The target is a bacterial antibiotic biosynthesis monooxygenase domain protein.

Target sequence: MPTVTVIAEVRAREEAVDAVRVELLKLVSETRQEEGCLEYRLHQDGDDPALFIFYENWQSPACLERHLGSGHFRAYLAAVEGMIAGKTVRRLSELT

Starting minibinder sequence: QSILDRAFEILHRAIAEEERVAERLRRRRRRVGRETEEDRRDRREIRALQRIARVIIDEFIGY

Predicted starting complex, target first:
Amino acid sequence: MPTVTVIAEVRAREEAVDAVRVELLKLVSETRQEEGCLEYRLHQDGDDPALFIFYENWQSPACLERHLGSGHFRAYLAAVEGMIAGKTVRRLSELT
Amino acid sequence: QSILDRAFEILHRAIAEEERVAERLRRRRRRVGRETEEDRRDRREIRALQRIARVIIDEFIGY
């Protein structure tokens, strides 16, 4: 199965930036331990401190599905409830 | 039970079908050394399944 590349954007509400960053960093730590997580890197936008961007590589679509259903992902969602102003997800095909 | 549970059910089915179609395509490509009409149909189906999965993740599961 081809690997799956994901770009995920998470925009925190202005009053929640620090709290969201803490929770996103916990999510990174747990996610990197998952079987099939090939890369999981979190970035903060250089101009907008409320915008966070993930660059992810997963062994297969099934690995990504398992991540989204995991206990630590669900814990993240619960912890940031009400704190997120916007989000997007893109799945990419690597050309090289 | 919940909208989230239903979203994961749809996601699972879309991903499982994508994997089945992708395996069918790979087997045929190994056996037949050139592109066939069935290959083009399978690729279209894979793209449609990937779109369903992306929509479910983006609209109902989130990050």

None of these binders was made or assayed; all structures and binding effects are computed predictions.

## Trial 1

The predicted effect of D5T, H12Y, E18K and E19N on binding, judged against the starting design, is a reduction. All four lie in binder helix 1, where H12 hydrogen-bonds to target E65, E18 forms a salt bridge with target R91, E19 rests on target M1 and D5 grazes target R74. The variant cannot be placed reliably on the target, so its contacts are unknown. Lysine at position 18 may turn an attraction to R91 into a repulsion. The starting sequence remains the working design.

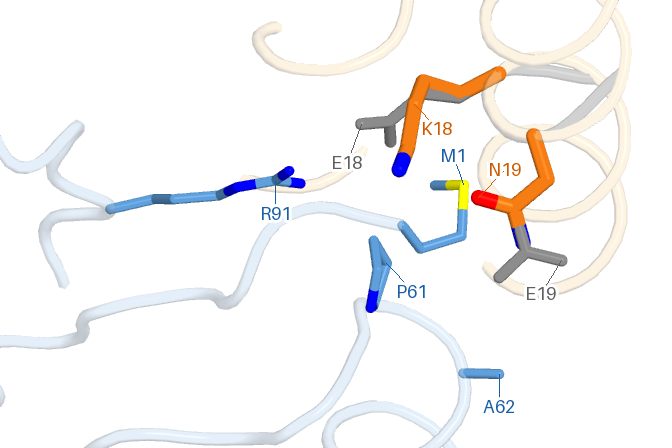
E19N and E18K are overlaid on the earlier pose near target M1, P61, A62 and R91, with old side chains gray, new ones orange and target residues blue. Only one of the repeated predictions is pictured each time, with dashes for its possible hydrogen bonds; the text goes by what most predictions agree on, which may be fewer bonds.

## Trial 2

After D5A and E19V, the binder is predicted to lose affinity relative to the working design. Both mutations remove acids from helix 1, one lightly touching target R74 and the other lying against target M1. No dependable binding mode emerges, and these modest contacts do not clearly explain the loss. Neither mutation is kept.

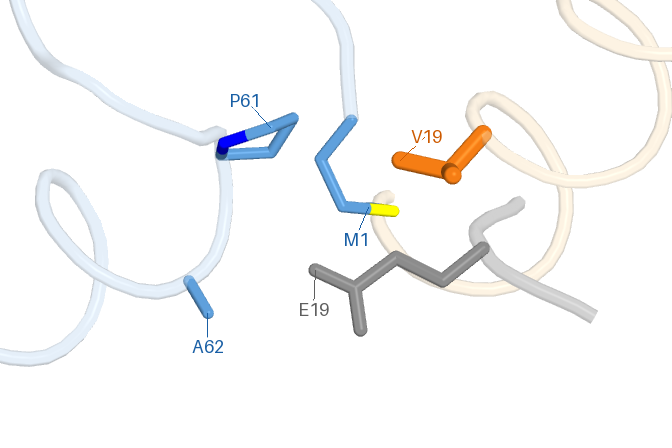
E19V is shown with target M1, P61 and A62.

## Trial 3

With H12M, R26E, I57M and Y63I, the binder is expected to grip the target less well. In the working design, the terminal Y63 sits among target A8, F54, E56, L68 and F73 and hydrogen-bonds to E56 and H67. Isoleucine has neither the ring nor the hydroxyl for this partly polar pocket, a plausible cause of the loss. However, the mutations also alter binder H12 at target E65, binder I57 at target L68 and V89, and binder R26 near the target's N terminus. The variant has no clear placement and is set aside.

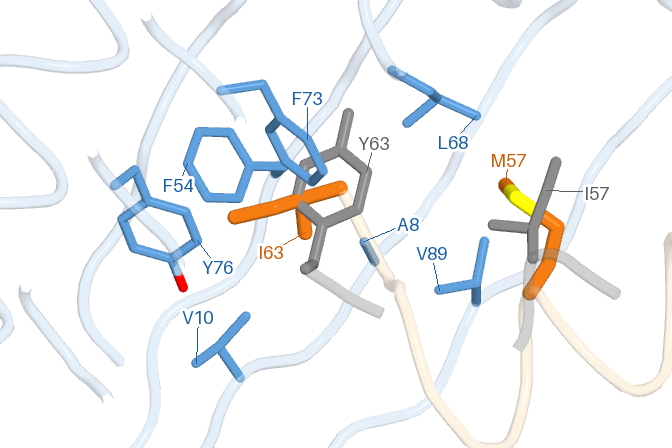
Y63I and I57M are shown with target A8, F54, L68, F73, Y76 and V89.

## Trial 4

The computed effect of F8Y, L11A, E18D and R26N is weaker binding than in the working design. These helix 1 mutations add a hydroxyl to the ring lying on target L68 and G69, trim a leucine near target E65 and L68, and replace an arginine that skims target M1 and P2. Aspartate at position 18 keeps its charge but may be too short to reach target R91. Without a trustworthy model of the complex, the cause stays open, and the working design stands.

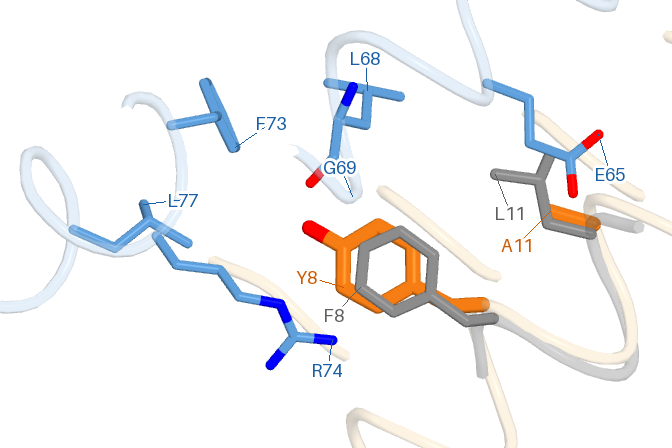
F8Y and L11A are overlaid on the earlier pose beside target E65, L68, G69 and R74.

## Trial 5

Following H12G and E18F, modelled affinity falls below that of the working design. Glycine cannot supply the histidine's hydrogen bond to target E65, and phenylalanine cannot form the salt bridge with target R91. Glycine may also loosen helix 1. The variant's position on the target is unresolved, and both mutations are dropped.

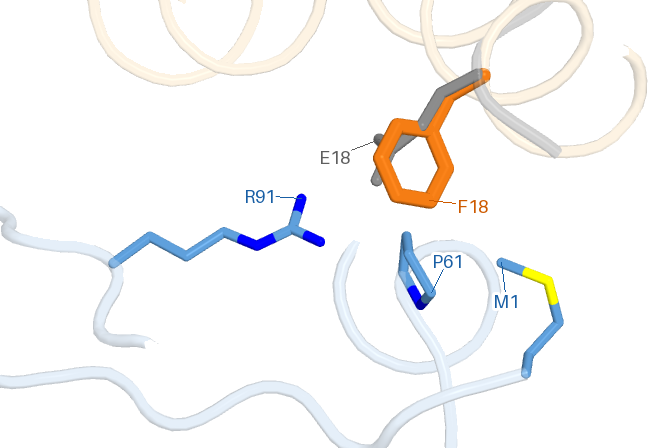
E18F is overlaid on the earlier pose near target M1, P61 and R91.

## Trial 6

Carrying F8L, H12Y, A22S and D58V, the binder is predicted to hold the target more weakly. Binder D58, in helix 2, hydrogen-bonds to the backbone of target V89, which a valine side chain cannot do. Binder F8 and H12 engage target L68, G69 and E65, whereas A22 has no persistent partner. No reliable complex is obtained, so the loss could arise in either helix. The working design is unchanged.

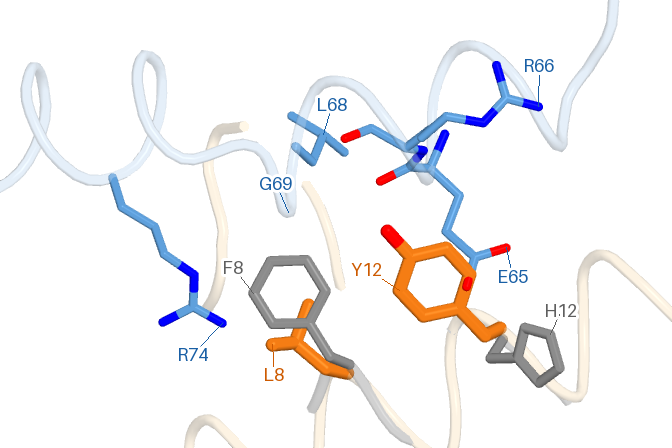
H12Y and F8L are overlaid on the earlier pose beside target E65, R66, L68 and G69.

## Trial 7

The effect of F8L, E18W and G62Q, judged against the working design, is a predicted reduction in binding. Leucine offers less flat surface to target L68 and G69, and tryptophan removes the charge paired with target R91. Binder G62, close to target L68, F73 and K87, may provide flexibility that seats the neighboring tyrosine. These remain inferences because the variant's docking is uncertain, and it is not retained.

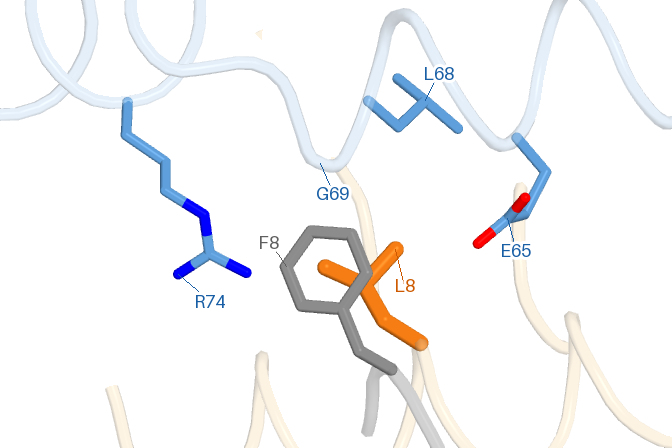
F8L is shown with target E65, L68, G69 and R74.

## Trial 8

After H12N, E18S, A48G and Q50R, the binder shows a large predicted gain in affinity over the working design. The pose shifts. In helix 2, Q50 had rested on target R91, whereas R50 lies against target E65 and forms a salt bridge with it. Binder position 12 leaves E65, and the shorter asparagine hydrogen-bonds to the backbone of target G69. Binder S18 gives up the salt bridge with R91, and position 48 has no lasting contact before or after.

Elsewhere, binder D5 gains a salt bridge with target R74, F8 exchanges target L68 for L77, and L11 settles on target G69. Binder I15 and E19 leave target P61 and M1, respectively. The new charge pairs may favor the shifted pose, although no mutation is tested alone. All four enter the working design.

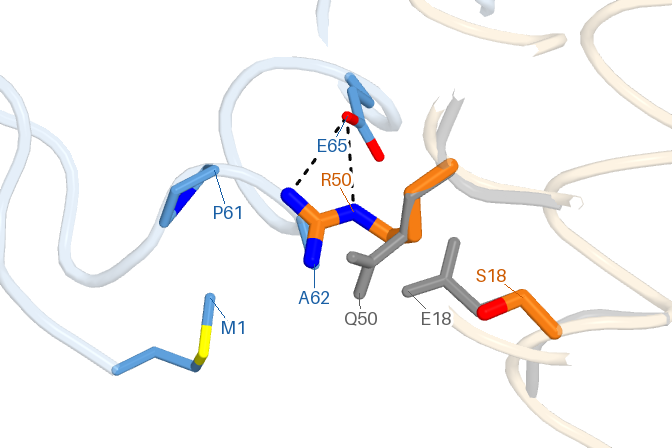
Q50R and E18S are shown near target M1, P61, A62 and E65, with the old binder overlaid on the new pose.

## Trial 9

With I15K and R50Y, the binder's modelled grip is far weaker than that of the working design. Tyrosine cannot reproduce the salt bridge from binder R50 to target E65. Binder I15 lies at the margin of target E65 and R66, where a lysine could meet repulsion as well as attraction. The variant finds no convincing orientation, consistent with an important role for R50, and is discarded.

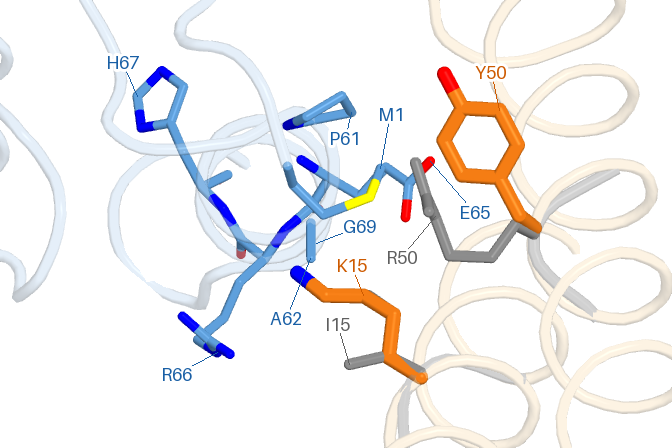
R50Y and I15K are overlaid on the earlier pose near target P61, E65, R66 and G69.

## Trial 10

The predicted effect of I3E, L11Y, I15L and G62N on binding is a large reduction. In the working design, L11 lies on target G69, I15 grazes target E65 and R66, G62 grazes target F73, and I3 has no regular partner. A bulky ring at position 11 or a stiffer terminal loop could disturb the fit, but the complex is too uncertain to tell. None of the mutations is kept.

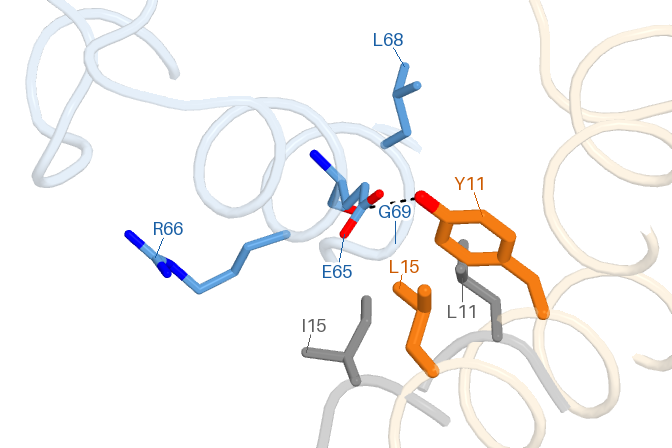
L11Y and I15L are shown with target E65, R66, L68 and G69.

## Trial 11

After E19W and R54Y, a large loss in affinity is expected relative to the working design. In the shifted pose, binder E19 forms a salt bridge with target R66, which tryptophan cannot maintain. Binder R54 lies against target R91 despite their like charges. Any relief of that repulsion appears insufficient to offset the other effects of the two aromatic residues. The new contacts cannot be assigned, and the working design stands.

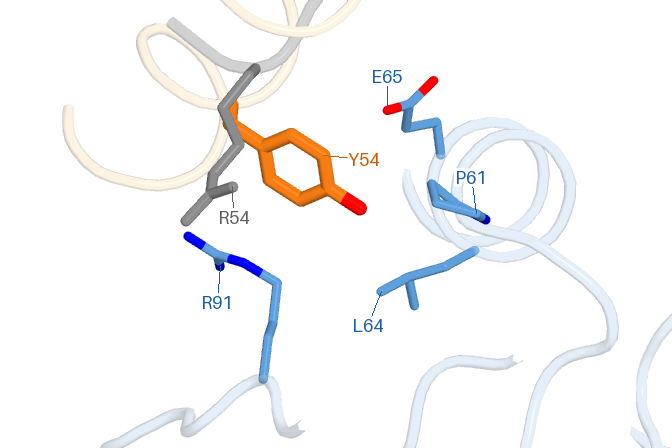
R54Y is shown with target P61, L64, E65 and R91.

## Trial 12

With E9D, R26E and A53M, the binder is predicted to grip the target better than the working design does. In helix 2, A53 scarcely reaches target E65, whereas the longer, flexible methionine lies against it. Binder R50 also gains contact with target P61, while I57 loses contact with target E65. Positions 9 and 26 in helix 1 have no stable target partner in either design. Added packing by M53 is therefore the likeliest explanation, though it is not isolated. All three mutations are carried forward.

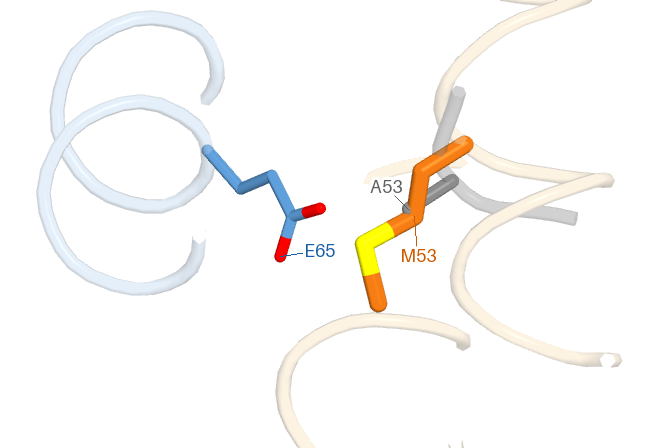
A53M is shown with target E65.

## Trial 13

The computed effect of R29E and I57F on binding, judged against the working design, is an improvement. In helix 2, I57 contacts target L68, and the larger F57 reaches both L68 and F73, which plausibly covers this hydrophobic patch more fully. The backbone of binder I61 gains a hydrogen bond to target K87, and binder Y63 now touches and hydrogen-bonds to target Y40. In exchange, binder L11, I61 and Y63 lose packing against target G69, F73 and V89, respectively. Position 29 in helix 1 stays outside the interface. Both mutations join the working design.

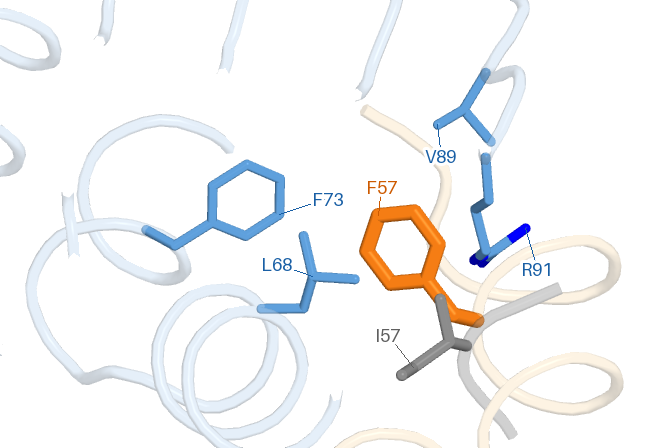
I57F is shown with target L68, F73, V89 and R91.

## Trial 14

After D5Y, L11M, D58L and Y63T, predicted affinity drops far below that of the working design. The mutations remove the acids that pair binder position 5 with target R74 and position 58 with target R91. Threonine is probably too short to fill the tyrosine pocket or reach its hydrogen-bonding partners, target Y40, E56 and H67. Binder L11 has only marginal contact with target L68 and G69. No credible bound arrangement is found, and the variant is dropped.

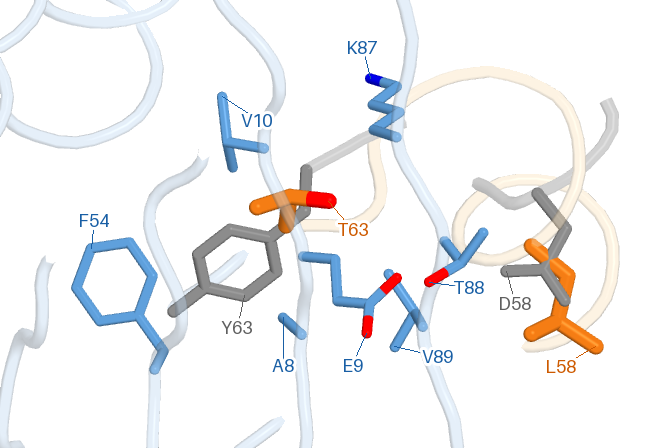
Y63T and D58L are shown with target A8, V10, F54, K87 and V89.

## Trial 15

With L11M, N12R, R50P and M53Y, the binder is expected to hold the target far less well. Proline removes the salt bridge from binder R50 to target E65 and may distort helix 2. Arginine replaces the compact asparagine bonded to the backbone of target G69, and a rigid ring replaces the methionine lying on E65. The variant's placement is undetermined, and these effects cannot be separated from one another or from L11M. The working design is retained.

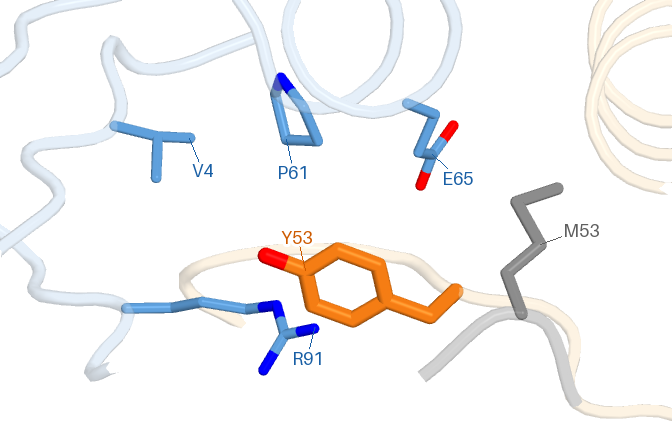
M53Y is overlaid on the earlier pose near target V4, P61, E65 and R91.

## Trial 16

The modelled effect of F8V, N12D, I15M and E19K, judged against the working design, is a large reduction in binding. Binder F8 covers target G69, R74 and L77, whereas valine only brushes R74. Binder D12 gives up the hydrogen bond to G69 and pairs with R74, while binder D5 loses its own bridge to that arginine. K19 forfeits the salt bridge with target R66, and binder Y63 disengages from target Y40.

Binder M15 keeps target E65 and adds G69, and binder D58 and I61 gain contact with target V89 and L77, respectively. These additions apparently do not compensate for the lost aromatic surface and polar pairings. The mutations are not kept.

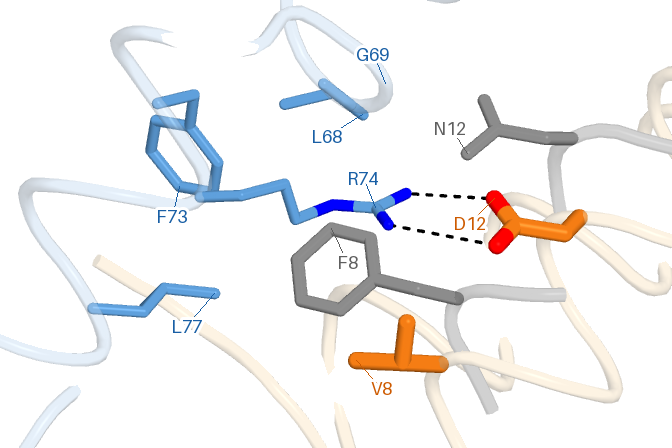
F8V and N12D are shown with target L68, G69, F73, R74 and L77.

## Trial 17

After L11Y and F57I, the binder shows a large predicted loss in affinity relative to the working design. Binder Y11 makes more contact than the leucine did, lying against target E65, L68 and G69 and hydrogen-bonding to the E65 backbone. However, binder I57 keeps target L68 and loses F73. Binder I15 and R50 also lose packing on target E65 and P61, respectively, and D58 loses its salt bridge with target R91. The result is consistent with a preference for phenylalanine at position 57, although Y11 may itself displace useful contacts. Neither mutation is adopted.

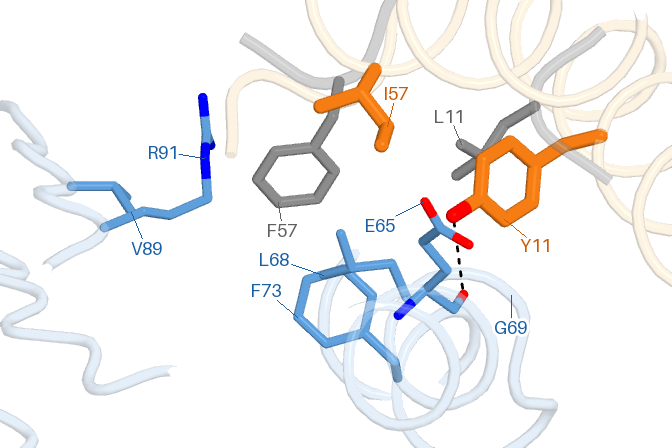
L11Y and F57I are shown with target E65, L68, G69, F73, V89 and R91.

## Final design and target preferences

The best design is that of trial 13, which is predicted to bind far better than the start. It carries E9D, H12N, E18S, R26E, R29E, A48G, Q50R, A53M and I57F.

Final sequence: QSILDRAFDILNRAIAESERVAERLERRERRVGRETEEDRRDRREIRGLRRIMRVIFDEFIGY

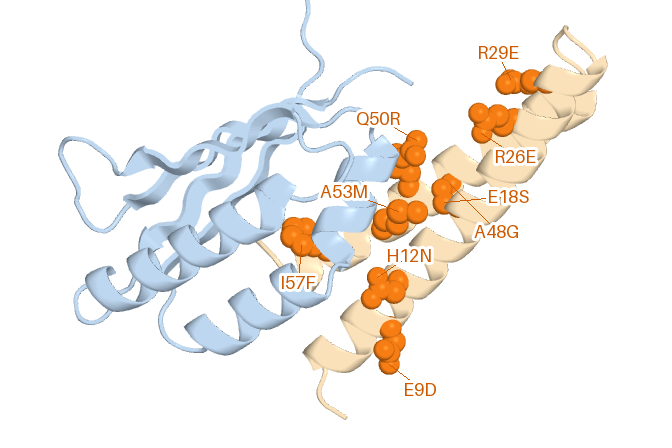
The final complex is shown with the target pale blue, the binder pale orange and side chains that differ from the start as orange spheres.

The predictions favor aromatic side chains at binder positions 8, 57 and 63. F8 covers target G69, R74 and L77, and F57 covers target L68 and F73. Y63 suits a pocket of mixed character, with its ring against target A8, F54, L68 and F73, its hydroxyl bonded to target Y40, E56 and H67, and its backbone bonded to target Y76.

Around these residues, the predictions favor complementary charges: acids at binder positions 5, 19 and 58 for target R74, R66 and R91, and arginine at position 50 for target E65. The nonpolar binder residues I15 and M53 also lie against E65. A small amide at position 12 suits the backbone of target G69, while the backbone of binder I61 engages target K87.

Changes to avoid, on these predictions, include shrinking the aromatic residues, removing or reversing the paired charges, placing tyrosine at position 11 and introducing proline into helix 2. Because every trial combines mutations, each positional preference is an inference, and a new contact is best judged together with the contacts it displaces.